User: The target is a four helix bundle protein from Candidatus Buchananbacteria.

Target sequence: MKEQLRRATLSIVLNIVEGSARQSDKEFFRFIQLSLGSASEVVACLDVMHSADLINRKNFDEMMLECEEIAKQLGGFSKKLRQG

Starting minibinder: RSDLLREVKEAAYDVMRAVEEAEEEEDEEDVDEDLREAAKFASGMAAKALRYARRSGGSRSQLRSEMKQFAERTQERMRRKRRERRRRRRRRRR

This is the structural model for those sequences.
Amino acid sequence: MKEQLRRATLSIVLNIVEGSARQSDKEFFRFIQLSLGSASEVVACLDVMHSADLINRKNFDEMMLECEEIAKQLGGFSKKLRQG
Amino acid sequence: RSDLLREVKEAAYDVMRAVEEAEEEEDEEDVDEDLREAAKFASGMAAKALRYARRSGGSRSQLRSEMKQFAERTQERMRRKRRERRRRRRRRRR
């Protein structure tokens, strides 16, 4: 259902904003990982909706691209810090 | 503690209200457009955070200011869309 998709998409934003208000970058990045979890939820919702023909191909592709970019950039940055 | 957090939450709420109103009007094209707008809002915020994380010497205050301005622009766009959709439907019915 599109309501679950909307809520998960909004959570991506709210977690980034919450993290930006924390004093340390360590806490900020913790919220970035929560945001990545929400992005994974959006991808799962999109996959289900696409399989059920509840979302058109263009909208699905555009939203998947945004989520993949978010996940790639934020996940790669976190991994780089661990290798440090 | 954080007027910025409250303002960003208000902008996000306005995005959700715009999508809810489109659903009430049952125009699938308008609903799909608003879902894409929500995704672009999230992606734009993530991009600003990532840019901050990549900069040496980046300012948290500047990041939050950029996020606030982006949220305000998104809020204005969504309110304008709601007004235009309402005006269009009233005009067609009269």

Where does the binder sit?

Reply: It lies along the target's helices, over a nonpolar stretch that includes L10, V13, I16, V17, F28 and F77, with charged target residues such as R6, E62 and E66 nearby. All structures and changes in binding here are computed, not measured.

User: What does S43Y+L50Q do in the binder's second helix?

Reply: The model makes this variant less likely to bind than its parent, the best design so far. Tyrosine lies against target E69, I70 and Q73 but gives up serine's hydrogen bond to E66, which may be the cost. Binder position 50 still touches target Q73.

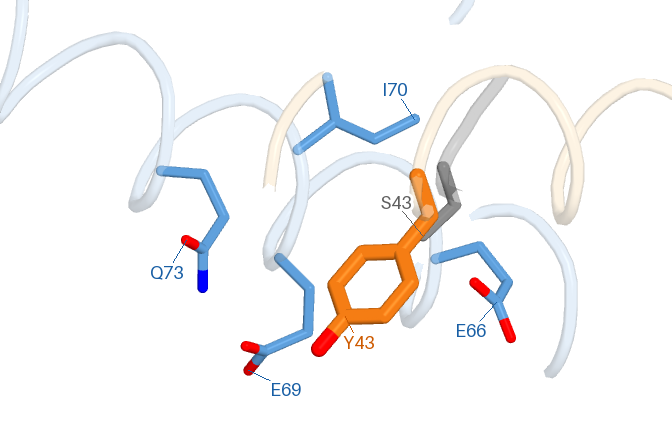
S43Y beside target E66, I70 and Q73, with the old side chain gray, the new one orange and target residues blue. In every panel, a dashed line is a polar contact in that particular model; a bond that most other predictions lack is treated as absent in the text.

User: And V8L+E23R+R60I?

Reply: Predicted binding is far less likely, with no reliable placement of the binder. In the parent, V8 touches target V17, while E23 and R60 form salt bridges with target R6 and D25. Neither replacement can keep its charge pair, a plausible cause.

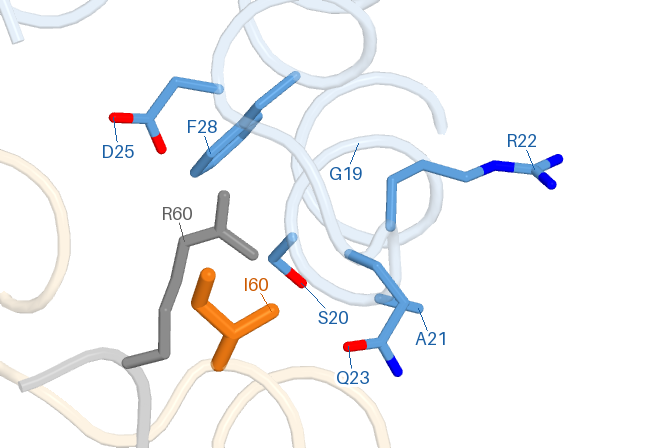
R60I near target S20, R22, D25 and F28.

User: How about M16D+A49L?

Reply: This variant is more likely to bind, by the model, and becomes the parent. In helix 1, position 16 trades contact with target L10 for a salt bridge to R6. In helix 2, alanine only grazes target I16, whereas leucine reaches I16, F28 and F77. Charge pairing, fuller nonpolar packing or both could be responsible.

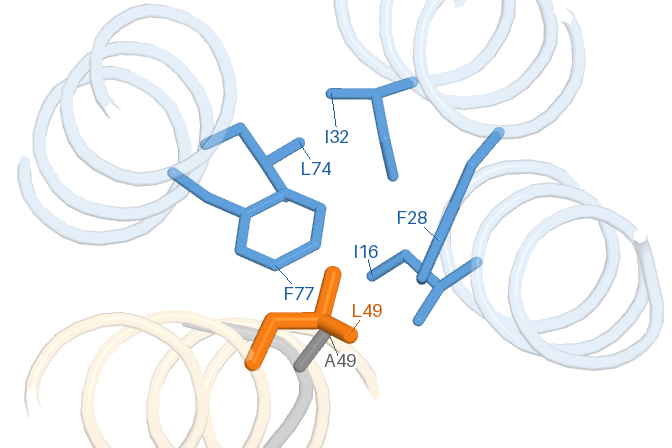
A49L among target I16, F28 and F77.

User: What comes of R36I+M45Y+A46V?

Reply: The modelled chance of binding drops sharply. Isoleucine loses arginine's salt bridge to target E62 and hydrogen bond to N59. Further along helix 2, tyrosine meets target V13 and V17 instead of V13 and I16, and valine adds target I70. Their bulk may fit poorly there.

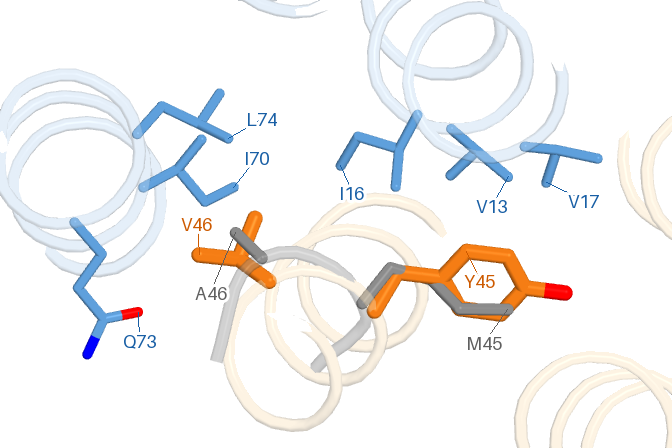
M45Y+A46V facing target V13, I16, V17, I70 and L74.

User: What about A12S+K40M?

Reply: It is less likely to bind, the model says. Serine keeps alanine's contact with target L10, perhaps an awkward place for a hydroxyl. Binder position 40 only brushes target E66 either way, and hydrogen bonds to target N56 and S20 disappear elsewhere.

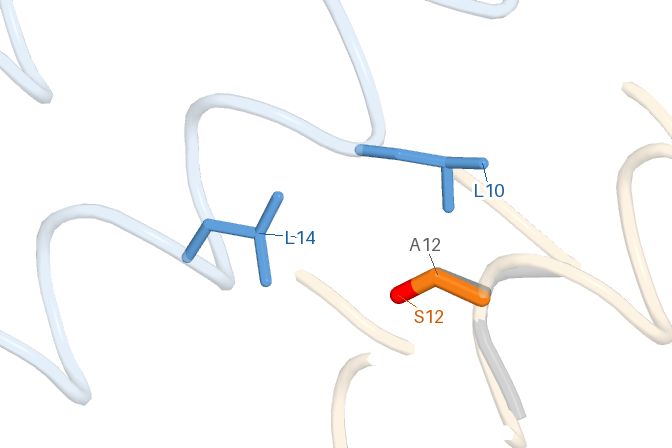
A12S beside target L10 and L14.

User: And L4I+D16E+L50I?

Reply: Predicted binding is about as likely as before, so the parent stays. These conservative swaps keep similar contacts: I4 with target V17, I50 with target Q73, and E16 in a salt bridge with target R6. Either acid seems to serve.

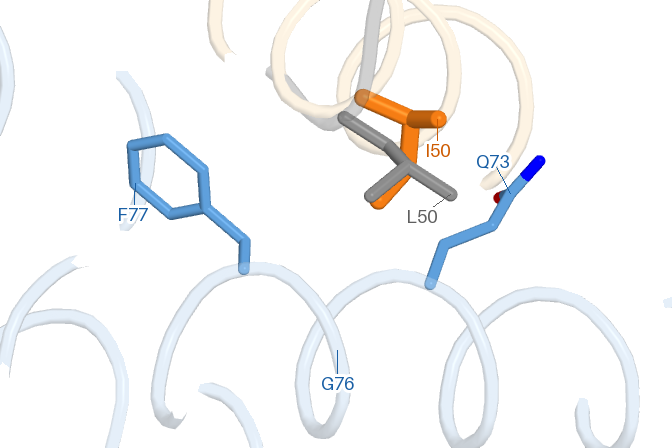
L50I next to target Q73, G76 and F77.

User: How does D3R+R36T fare?

Reply: The model sees no real difference, and neither swap is kept. Binder position 3 has no lasting target contact. Threonine drops the salt bridge to target E62 but still touches it and hydrogen-bonds to target N59, suggesting the bridge is dispensable.

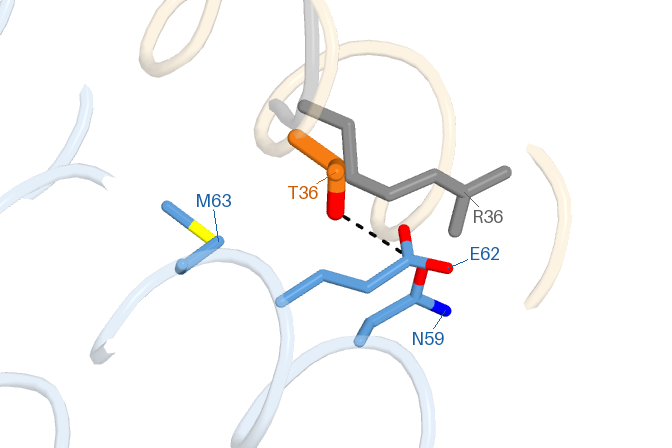
R36T with target N59, E62 and M63.

User: What happens with R36K+A42P+A47F?

Reply: This variant is much less likely to bind by the model, which finds no convincing pose. The parent's A42 rests on target I12, and its A47 backbone hydrogen-bonds to target Q73. Proline may distort the middle of helix 2, though its effect is not isolated.

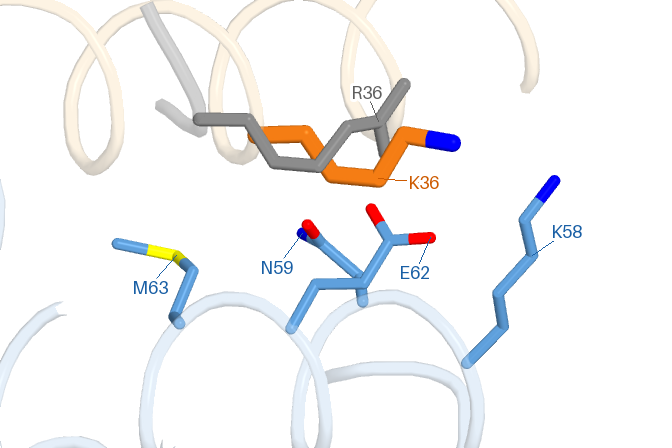
R36K near target N59, E62 and M63, with the variant overlaid on the parent's pose.

User: And K9Y+V15G+M67S?

Reply: Binding becomes far less likely in the prediction, and the pose is uncertain. In the parent, K9 skims target L14, M67 touches target S20, and V15 has no steady target partner. Glycine tends to weaken helices, so the damage may be to the binder's own fold.

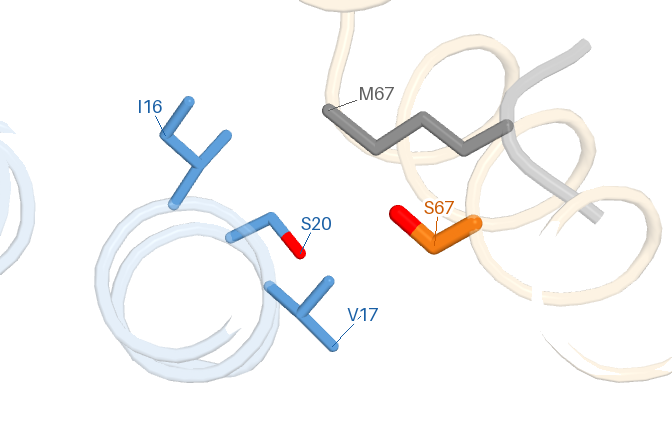
M67S near target I16, V17 and S20.

User: What does L4R+A38L do?

Reply: It leaves the computed likelihood of binding about level, and the parent stands. Leucine extends position 38's reach from target T9 to R6 as well, while arginine loses position 4's contact with target V17. The effects may cancel, or both may be small.

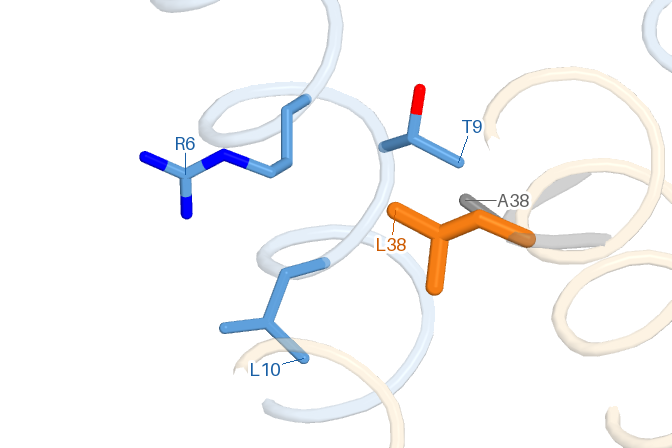
A38L beside target R6, T9 and L10.

User: How about A12Q+R60W?

Reply: The model rates it far less likely to bind and cannot place it confidently. Glutamine may crowd the spot where alanine meets target L10. In helix 3, tryptophan cannot reproduce arginine's salt bridge to target D25. Either swap could be responsible.

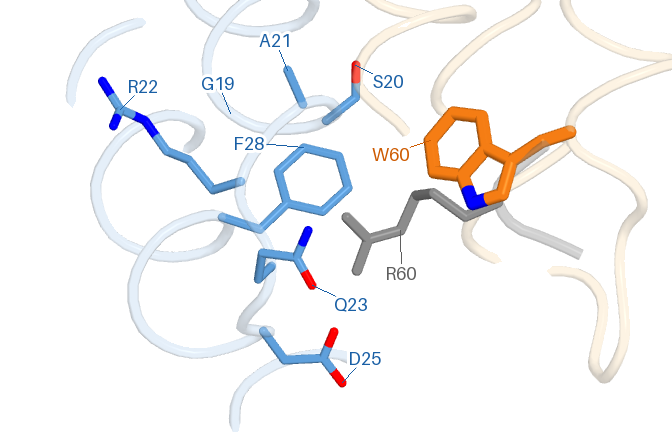
R60W near target S20, R22, D25 and F28.

User: And E20R+D32Q+A39V?

Reply: Predicted binding is more likely, and all three swaps carry forward. Position 32 trades hydrogen bonds with target N56 and N59 for one to the L54 backbone, plus packing on I55. Valine adds target M63 to alanine's contact with E66. These helix 2 gains may outweigh position 20, where a salt bridge with target R6 gives way to two neighboring positive charges.

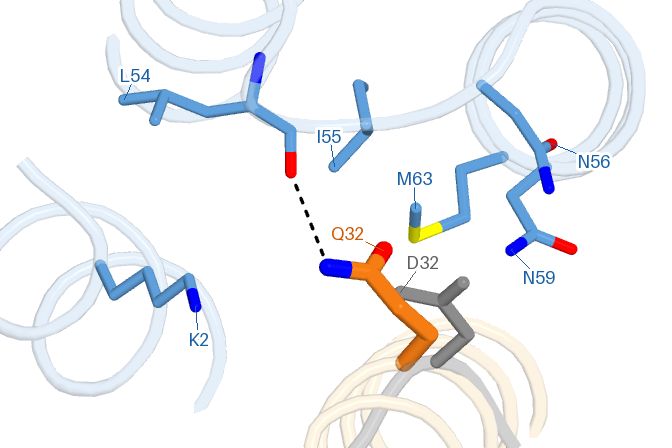
D32Q among target L54, I55, N56 and N59.

User: What about Y52F+L63F?

Reply: That pair is less likely to bind, by the model. The parent's Y52 leans on target F77 and its L63 grazes target S20 and F28, but neither phenylalanine holds a steady contact. A backbone hydrogen bond to target Q73 also goes, suggesting this end loosens.

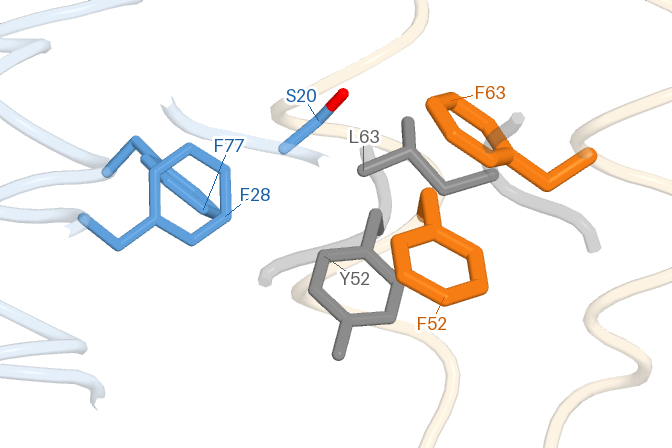
Y52F+L63F with target S20, F28 and F77.

User: How does D16P+V31N+R64E turn out?

Reply: Its predicted chance of binding falls steeply. Proline removes the salt bridge to target R6 and may bend helix 1. Asparagine keeps little of valine's contact with target K2, and glutamate loses arginine's hydrogen bond to the target's S20 backbone.

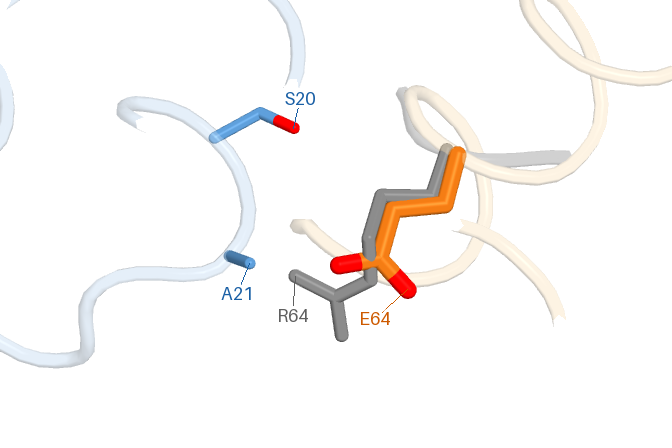
R64E beside target S20 and A21.

User: And L5R+K40N+A53Q?

Reply: By the model it is about as likely to bind as the parent, which stays. Arginine exchanges packing on target V17 and A21 for L14 and a salt bridge to E18, possibly an even trade. Asparagine scarcely reaches target E66, which lysine touches, and glutamine keeps alanine's contacts with target F77 and K80.

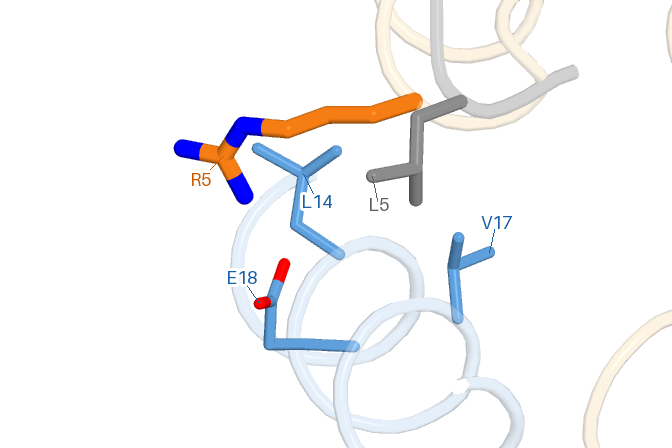
L5R near target L14, V17 and E18, with the parent overlaid on the new pose.

User: What does R36T+R60Y give?

Reply: It gives a new parent, more likely to bind according to the model. Threonine keeps the hydrogen bond to target N59 and packing on E62 and M63, without the salt bridge. Tyrosine loses arginine's hold on target R22, D25 and F28. Binder L49 and L50 gain target V17 and L74 respectively, but the swapped residues' own contacts do not explain the improvement.

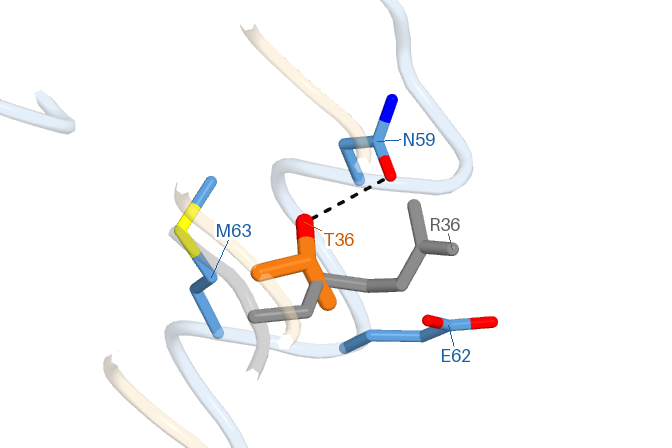
R36T facing target N59, E62 and M63.

User: How about D14E+T36K+L49V?

Reply: Modelled binding becomes less likely, even though lysine restores a salt bridge to target E62. Binder position 14 stays off the interface. Valine touches target F28 and F77 in place of leucine's I16 and V17, so the shorter side chain may fill this patch less well.

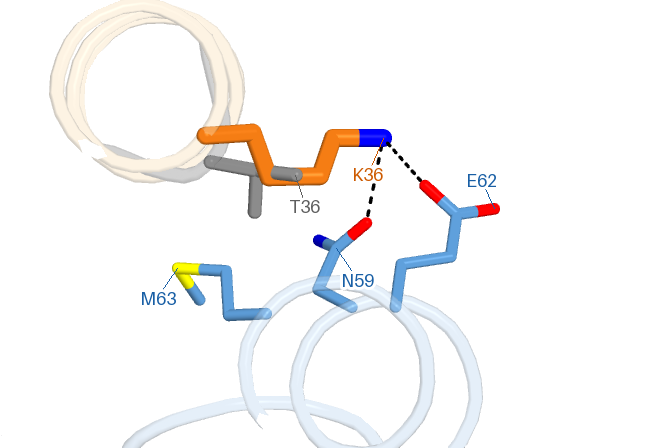
T36K with target N59, E62 and M63.

User: And Y13R+S43A?

Reply: The model finds this variant much less likely to bind. Arginine largely lets go of target L10 and L14, which tyrosine covers. Alanine still touches target E66 and I70 but has no hydroxyl to bond with E66. Both losses plausibly matter.

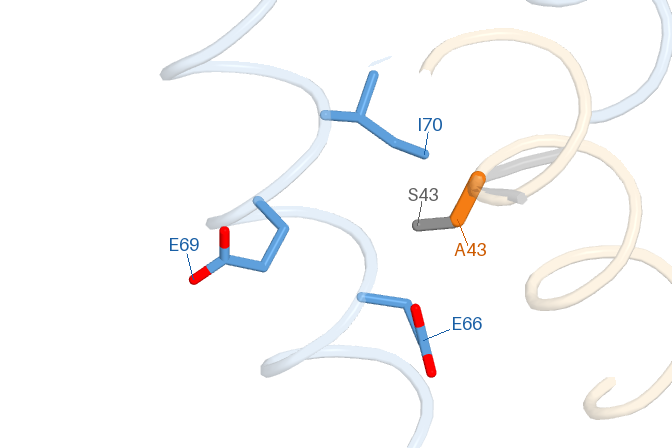
S43A beside target E66, E69 and I70.

User: What happens with E29D+M67Q?

Reply: Binding is predicted to be far less likely. Aspartate loses a faint contact with target N59, while glutamine gains a hydrogen bond to target S20, which hardly explains the drop. Binder L49 and L50 lose packing on target V17, L74 and F77, so the binder may sit differently.

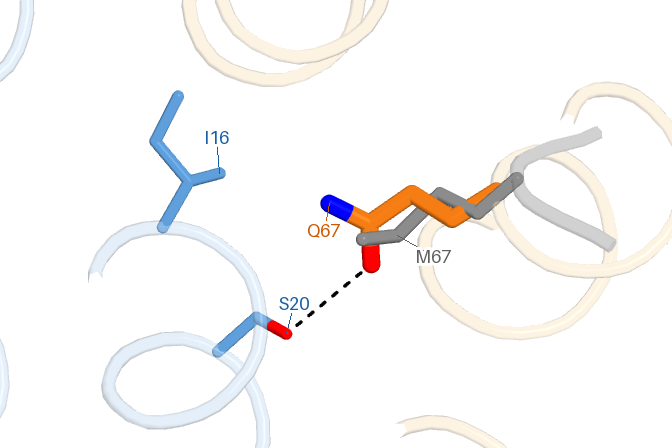
M67Q near target I16 and S20, with the parent overlaid on the new pose.

User: Which design comes out best overall?

Reply: The one carrying M16D+E20R+D32Q+R36T+A39V+A49L+R60Y. It has a confidently predicted interface and, by the model, is far more likely to bind than the start.

Final sequence: RSDLLREVKEAAYDVDRAVREAEEEEDEEDVQEDLTEAVKFASGMAAKLLRYARRSGGSYSQLRSEMKQFAERTQERMRRKRRERRRRRRRRRR

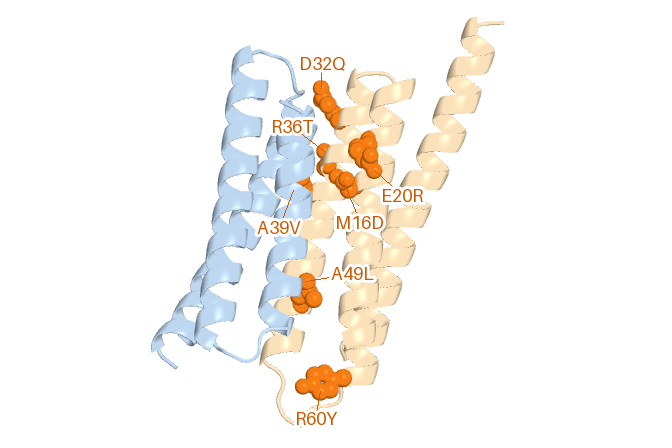
The final complex, with the target pale blue, the binder pale orange and side chains that differ from the start as orange spheres.

User: So what does this target want from a binder?

Reply: The predictions favor an interface carried by the binder's first two helices, though every swap comes with others, so individual roles are inferred. On helix 1, they favor an acid at 16 for target R6, a small residue at 12, and tyrosine at 13 over target L10 and L14. On helix 2, they favor nonpolar side chains at 35, 39, 49 and 50, with the last two as leucines covering target I16, V17, L74 and F77. Neutral hydrogen bonders suit binder positions 32, 36 and 43, meeting the target's L54 backbone, N59 and E66.

They disfavor variants that put proline or glycine within helices, replace binder S43, enlarge 45 and 46 together, or make 12 or 67 polar. Salt bridges alone are a poor guide: the best design gives up those made by binder E20, R36 and R60.